The target is a DUF982 domain-containing protein from Sinorhizobium: MKEIPWRIALSVRLQNGIERRFCGPYDALDFLEHEWPNHGRRYYQAVRDCRAALSRLQTAEVARLSFIDACIEASMPFAETRGSHTPALRKGTSARRRY

The starting antibody Fv (heavy chain H: and light chain L:, each numbered sequentially; target residues have no prefix): VH: EVKLEESGGGLVQPGGSMKLSCAASGFTFSNVEMDWVRQSPEKGLEWVAEIKTKFQNYAIHYAESVKGRFTVSRDDSKSSVYLQMNSLRAEDTGIYYCSGGSGDYWGQGTLVTVSA VL: QVVLTQSPGIMSASPGEKVTITCSASSSLRYMYWFQQKPGTSPKLWIYSTSILESGVPARFRGSGSGTSYSLTISRMEAEDAATYYCQQDYSDPVTFGGGTKLEIK

Predicted complex (target, then binder):
Amino acid sequence: MKEIPWRIALSVRLQNGIERRFCGPYDALDFLEHEWPNHGRRYYQAVRDCRAALSRLQTAEVARLSFIDACIEASMPFAETRGSHTPALRKGTSARRRY
Amino acid sequence: EVKLEESGGGLVQPGGSMKLSCAASGFTFSNVEMDWVRQSPEKGLEWVAEIKTKFQNYAIHYAESVKGRFTVSRDDSKSSVYLQMNSLRAEDTGIYYCSGGSGDYWGQGTLVTVSA
Amino acid sequence: QVVLTQSPGIMSASPGEKVTITCSASSSLRYMYWFQQKPGTSPKLWIYSTSILESGVPARFRGSGSGTSYSLTISRMEAEDAATYYCQQDYSDPVTFGGGTKLEIK
């Protein structure tokens, strides 16, 4: 199974305080399946969308959004870019959902 | 391999009480958020309650229609989730399902009939 | 809470007919789930993320839609497809289901 890199990777602060970079749905799915702390609705959504993206049934961007939602569900903060101004609104992103 | 088995349903009079149980196997129960969903001919499928995992301090949410009358609980050591139903009404009649995995896992359901 | 309105409530189709079931949401959603239920059995997740078929679901099924309008389509009705179909959303709390569409074979 081959990684499908996201255009904008994610840096996530894990439950143990370690920052981990996720580059695509293969990377995310491996972590979700083996190390995720809580299996709620957003967890299952992320697993399903990452698997679908790796099977070319779903876009990598939808999997990325679902993974972000799983991070929020698990109270794991994230950043979308290196040195981004995270407190300020991101242009061209979903303004209705603040992460 | 995944199994959810509800029990405890039956006939009860309005104003009565009943406790439902759901025994789980085939997955790591303690990591999975669990729900109760009921079904009646009049309303179809209706979400009733959720109970989250230890990670989320076992947080609980109820549908407005059952709030104050129903209590959900779980026992991770027994891989079981429970629904205590009090002050039962005719509109509570239906098949009660234990569900998990955001719709991946469902039990067979147990029938609750609230009738004079 | 988000109200999901399914249409039609009941329909019949002959083998080989195209079937379309709709689900209208009272507010905009990002995706939709569909469940299939046969008499005497529990619901089964059938379609997730609007358009992705659950494992084991026949390829004649298709999900589509966005915003407030979603649909489930069967390209060619088979006898085994006779069931009740429910749309479901969990984008906005609380989780809500549509009223169901009972699909019968002629």

All structures and binding effects here are computed rather than measured, so they may be mistaken.

## Trial 1: H:Y105N

Q: H:Y105, in CDR-H3, only grazes the target's Y44. What does H:Y105N do?

A: Predicted affinity is lower. The asparagine finds no lasting contact, and hydrogen bonds disappear elsewhere, from H:Q56 to N38 and from the H:G101 backbone to R48. The tyrosine ring may support the binding loops despite touching so little of the target.

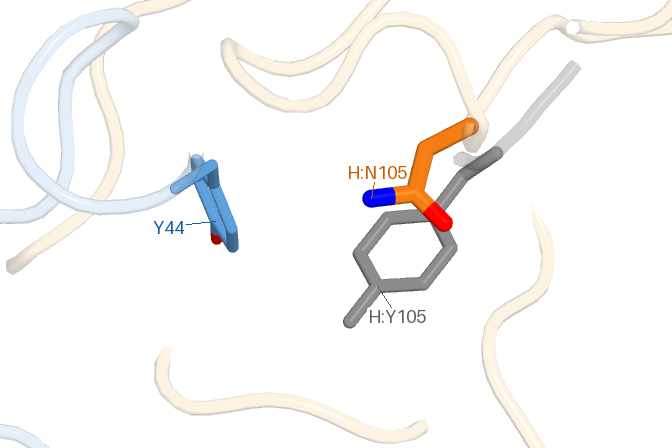
H:Y105N beside target Y44, with the old side chain in gray, the new one in orange and the target in blue. The close-ups each come from a single predicted structure, whose polar contacts are dashed; the discussion ignores those that don't recur across predictions.

## Trial 2: L:S49N

Q: In CDR-L2, L:S49 hydrogen-bonds to the target's D49 and Q58. How does the larger polar side chain of L:S49N fare?

A: It is far inferior by the score. No reliable bound structure emerges, so the cause is uncertain, but the amide may be too large for a site that suits a short hydroxyl.

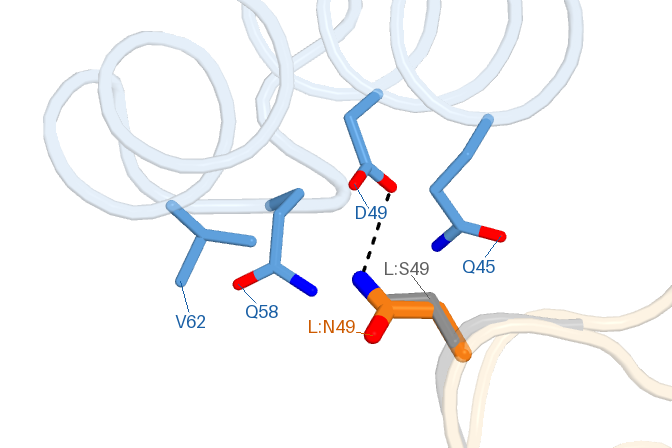
L:S49N with target Q45, D49, Q58 and V62.

## Trial 3: H:G101A

Q: H:G101 in CDR-H3 hydrogen-bonds through its backbone to R48. What happens when H:G101A adds a methyl group?

A: The substitution is predicted to impair binding severely, and the complex cannot be modelled with confidence. The loop may need a backbone shape that favors glycine, or simply lack room for a side chain.

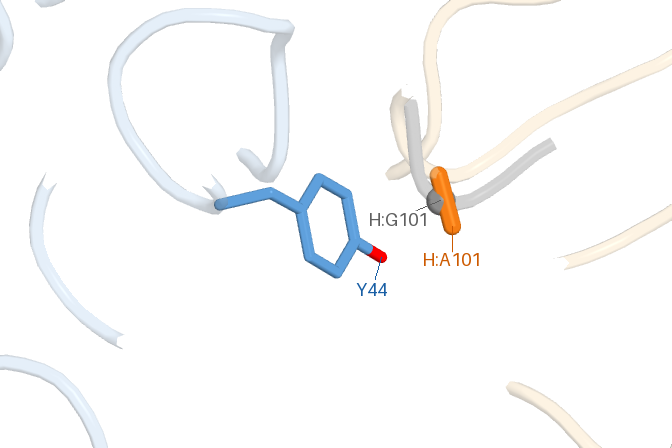
H:G101A next to target Y44.

## Trial 4: L:S49T

Q: L:S49T keeps a hydroxyl where serine bonds to the target's D49 and Q58, and adds a methyl. How does it compare with the parent?

A: Predicted affinity is much lower. Threonine keeps the bond to D49 but loses the one to Q58. L:Y31 gains a hydrogen bond to Q45, while H:E33 and H:Q56 lose theirs to N38. Accommodating the branch may shift how the whole antibody sits.

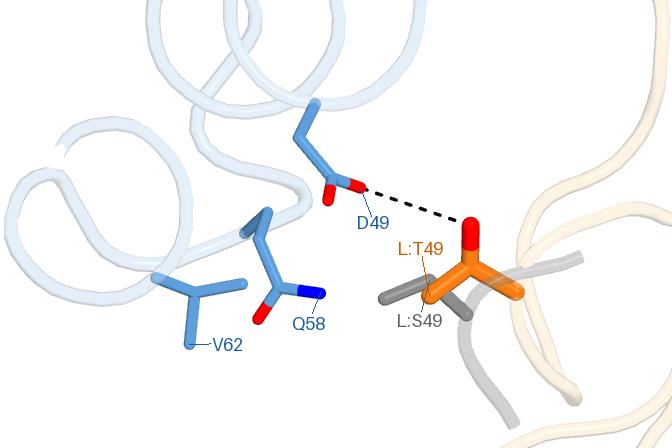
L:S49T among target D49, Q58 and V62.

## Trial 5: L:V95P

Q: L:V95 in CDR-L3 rests against R41. What is the effect of L:V95P?

A: The variant is inferior by the score. Proline still meets R41, and L:Y31 gains a hydrogen bond to Q45. However, H:T53 and H:Q56 no longer pack against N38, nor H:S102 against R41. Proline's constrained backbone may alter the loop enough to disturb the neighboring heavy chain.

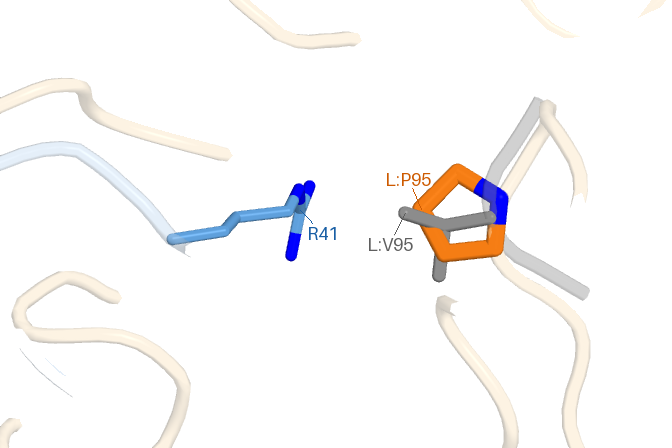
L:V95P beside target R41.

## Trial 6: H:D104L

Q: H:D104 in CDR-H3 forms a salt bridge with R48, on a target helix. What follows from the hydrophobic substitution H:D104L?

A: Predicted affinity is far lower, with no dependable model of the complex. Leucine cannot form the salt bridge, which probably leaves the arginine without a countercharge at the interface.

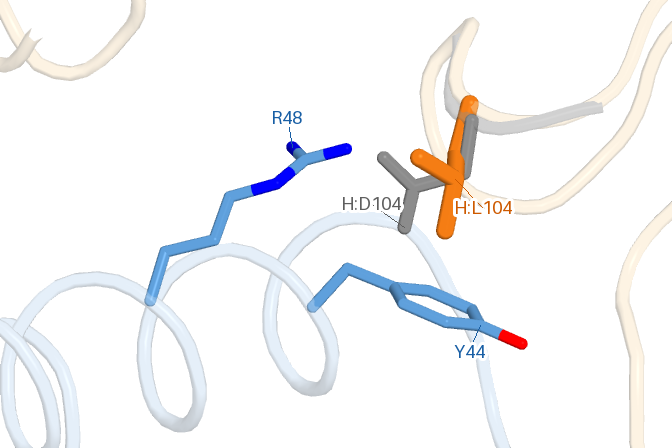
H:D104L laid onto the parent's pose, with target Y44 and R48.

## Trial 7: H:E33Q

Q: H:E33 in CDR-H1 hydrogen-bonds to N38, touches G40, makes a backbone-to-backbone hydrogen bond with H39 and lies near the acidic E73. What does neutralizing it with H:E33Q do?

A: It is predicted to improve binding, and this variant becomes the parent. Glutamine keeps only the backbone bond to H39. Also lost are the packing of H:T53 against N38 and of H:S102 against R41, and the salt bridge from L:R30 to D69. Relief of the repulsion with E73 plausibly outweighs these losses.

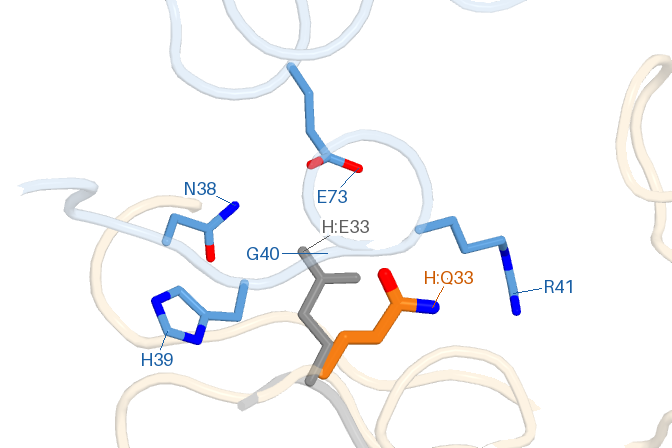
H:E33Q with target N38, H39, G40, R41 and E73.

## Trial 8: H:Q33Y/L:Y48D/L:I52L

Q: H:Q33 bonds to the backbone of H39, the framework residue L:Y48 lies against R48, and L:I52 in CDR-L2 contacts A52 and Q58. How does H:Q33Y/L:Y48D/L:I52L fare?

A: By the score it is far inferior to the parent, and its placement on the target is uncertain. Added bulk at H:33 or loss of the ring against R48 could be responsible, but the substitutions cannot be judged separately.

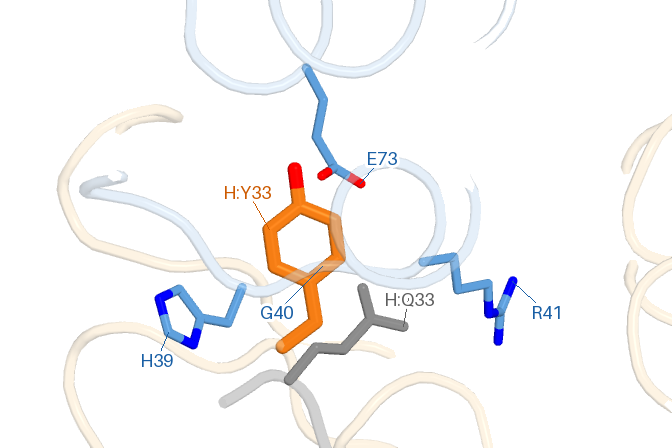
H:Q33Y with target H39, G40, R41 and E73.

## Trial 9: H:D35S

Q: H:D35 in CDR-H1 makes a salt bridge with R41. What happens with the smaller, neutral side chain of H:D35S?

A: Much lower affinity is predicted. Serine hardly reaches R41. New packing appears (H:V32 with H39, H:Q33 with G40, H:S102 with R41), but H:F55 loses its packing with P37, H:Q56 its packing with N38, and H:G101 its bond to R48. The gains apparently cannot replace a charge partner for R41.

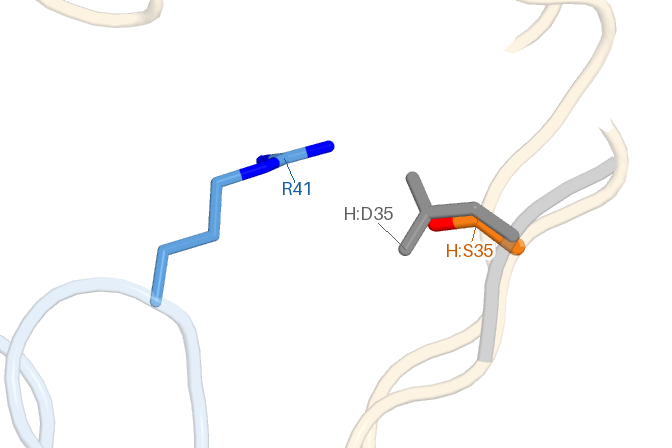
H:D35S next to target R41.

## Trial 10: H:D104F

Q: An aromatic ring can stack against arginine. What if H:D104F offers one in place of the salt bridge to R48?

A: This is predicted to impair binding greatly, and no trustworthy complex results. Taken with the leucine variant, it suggests that the site needs aspartate's charge, its small size, or both.

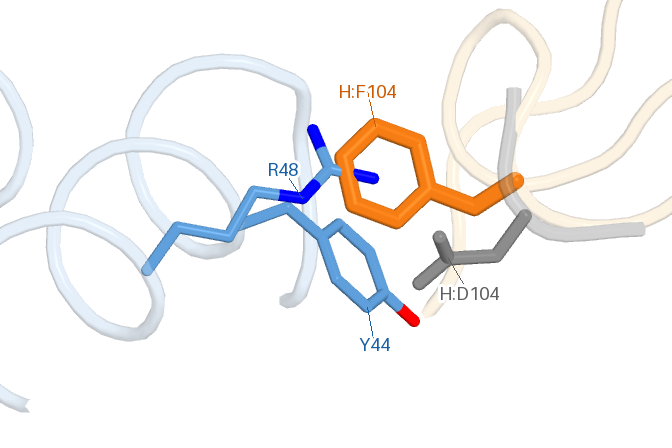
H:D104F overlaid on the parent's pose, near target Y44 and R48.

## Trial 11: H:F55Y

Q: H:F55 in CDR-H2 nestles among Q15, P37, N38 and A74. What does the extra hydroxyl of H:F55Y change?

A: Predicted affinity is higher, and the substitution is carried forward. The ring gives up Q15 but stays against P37, N38 and A74, and a hydrogen bond forms to the backbone of A74. Tyrosine probably helps by adding a polar anchor at a helix end while preserving most of the packing.

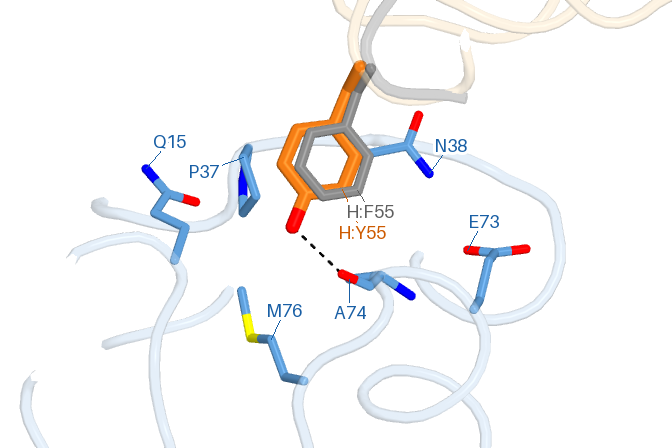
H:F55Y among target Q15, P37, N38, E73, A74 and M76.

## Trial 12: H:D35I/H:Q56S/L:Y48E

Q: H:D35 pairs with R41, and L:Y48 leans on R48. H:Q56 in CDR-H2 packs against N38 and hydrogen-bonds to it and to the E73 backbone. What comes of H:D35I/H:Q56S/L:Y48E?

A: The combination is far inferior by the score and yields no convincing bound structure. Losing the salt bridge to R41 is a likely contributor, given H:D35S, though the other substitutions may also matter.

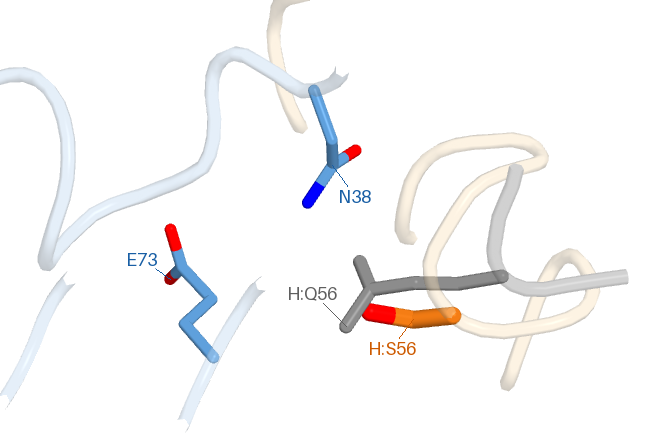
H:Q56S placed on the parent's pose, with target N38 and E73.

## Trial 13: H:N31K/H:Q56K/H:S102A

Q: H:N31 in CDR-H1 touches H39 and bonds to it backbone to backbone, while H:Q56 engages N38 and the E73 backbone. H:S102 in CDR-H3 rests on Y44, its backbone bonded to R48. How does H:N31K/H:Q56K/H:S102A compare?

A: It is superior by the score and becomes the parent. H:K31 keeps the H39 contacts and adds a hydrogen bond to the W36 backbone. H:K56 loses the hydrogen bond to N38 but still packs there and bonds to the E73 backbone. H:A102 preserves serine's contacts. The new bond or a positive charge near E73 may help, but no single substitution can be credited.

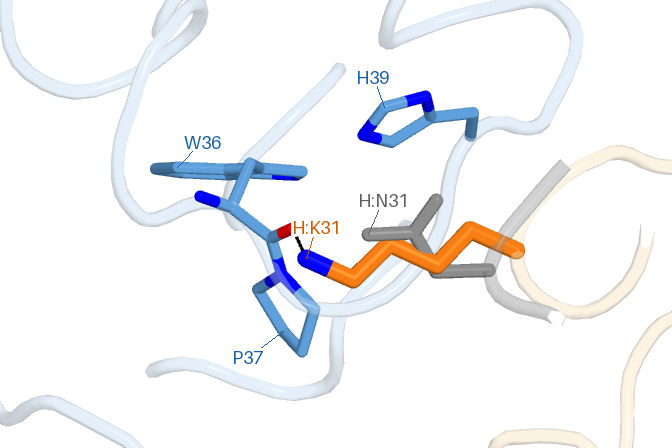
H:N31K with target W36, P37 and H39.

## Trial 14: L:D93A

Q: L:D93 in CDR-L3 has no persistent contact with the target. Does removing its charge with L:D93A matter?

A: Predicted affinity is essentially unchanged, so the parent stays. Alanine makes no stable contact either, suggesting that this side chain contributes little to the interface.

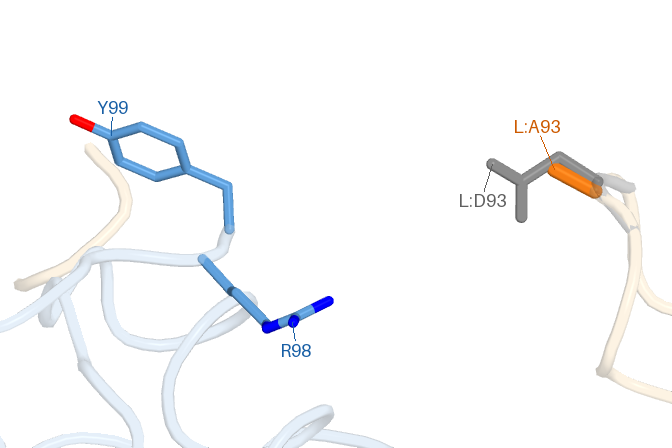
L:D93A with target R98 and Y99.

## Trial 15: H:V32L

Q: H:V32 in CDR-H1 just brushes H39 and Y44. What does the longer side chain of H:V32L do?

A: The variant is about level by the score and is not kept. Leucine does pack against Y44, so the contacts alone do not explain the lack of change.

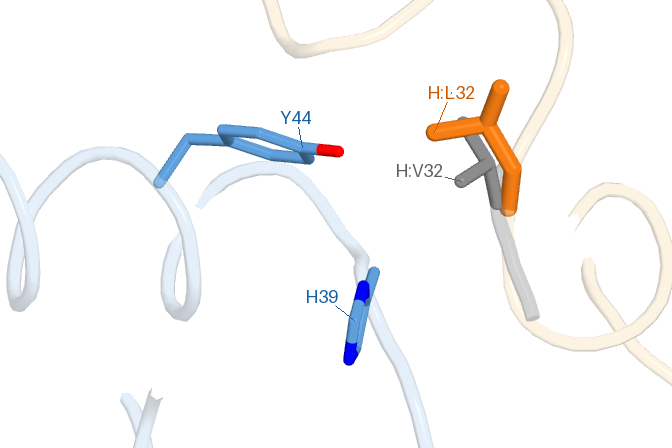
H:V32L beside target H39 and Y44.

## Trial 16: L:S49V

Q: L:S49 still hydrogen-bonds to the target's D49 and Q58. How does the nonpolar L:S49V fare?

A: It is predicted to impair binding sharply. Valine only skims Q45, D49 and Q58. H:D104 gains packing with Y44 and L:Y33 a hydrogen bond to Q45, but H:G101 and H:A102 lose their backbone bonds to R48, and H:A102 leaves Y44. Together with asparagine and threonine, this points to a need for a small, unbranched side chain bearing a hydroxyl.

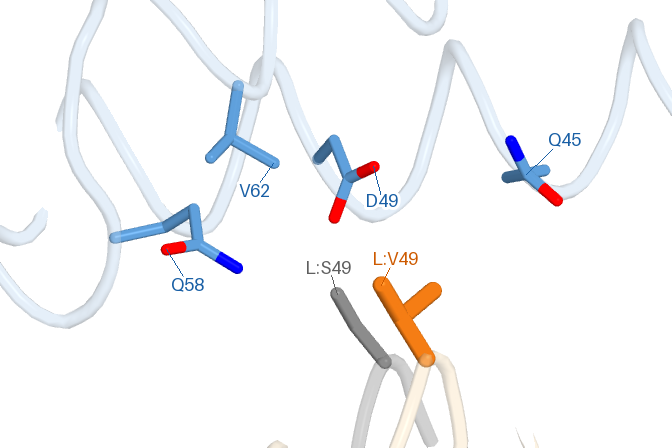
L:S49V among target Q45, D49, Q58 and V62.

## Trial 17: H:D104K/L:R30V/L:Y33R

Q: H:D104 pairs with R48. In CDR-L1, L:R30 now lacks a stable contact and L:Y33 lightly touches R42 and R48. What results from H:D104K/L:R30V/L:Y33R?

A: Predicted affinity is far lower, and the antibody cannot be placed reliably. New positive charges facing the target's arginines probably cause repulsion on top of the lost salt bridge, although each substitution's share is unknown.

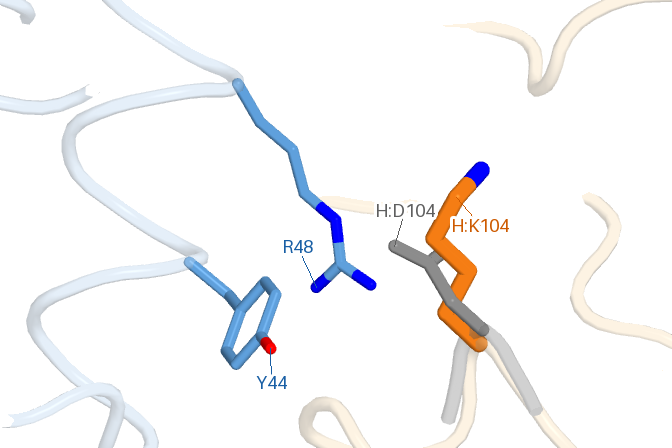
H:D104K superimposed on the parent's pose, with target Y44 and R48.

## The final design

The best design carries H:N31K/H:E33Q/H:F55Y/H:Q56K/H:S102A, with a confidently modelled interface and much higher predicted affinity than the start.

Its sequence is: VH: EVKLEESGGGLVQPGGSMKLSCAASGFTFSKVQMDWVRQSPEKGLEWVAEIKTKYKNYAIHYAESVKGRFTVSRDDSKSSVYLQMNSLRAEDTGIYYCSGGAGDYWGQGTLVTVSA VL: QVVLTQSPGIMSASPGEKVTITCSASSSLRYMYWFQQKPGTSPKLWIYSTSILESGVPARFRGSGSGTSYSLTISRMEAEDAATYYCQQDYSDPVTFGGGTKLEIK

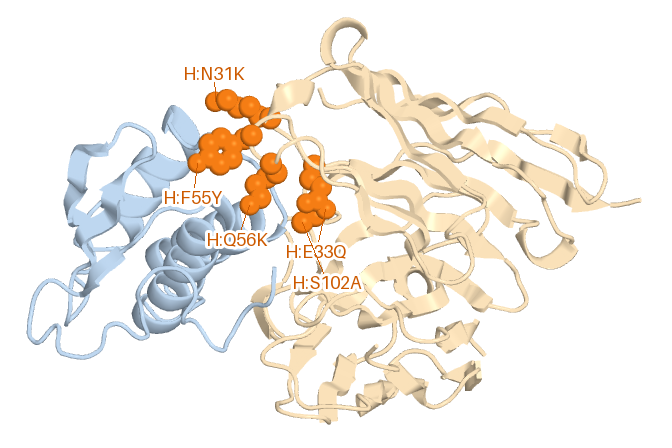
The final complex, with the target in pale blue, the binder in pale orange and side chains that differ from the start as orange spheres.

## What this target wants

The predictions favor acidic partners for the target's helical arginines: H:D35 for R41 and H:D104 for R48. L:D90 pairs with R42 in the same way, though it is untested. Around these, L:V95 packs against R41 and L:Y48 against R48.

Small residues are favored where the fit appears close. Glycine at H:101 and alanine or serine at H:102 bond through their backbones to R48, and serine at L:49 reaches the target's D49 and Q58.

Near the W36 to G40 loop and E73, the predictions prefer neutral glutamine to glutamate at H:33, and tyrosine to phenylalanine at H:55. Lysines at H:31 and H:56 are supported only as a set with H:A102.

The changes predicted to be worth avoiding are removing the acids at H:35 and H:104, enlarging H:G101 or L:S49, putting proline at L:95 and trading H:Y105 for asparagine.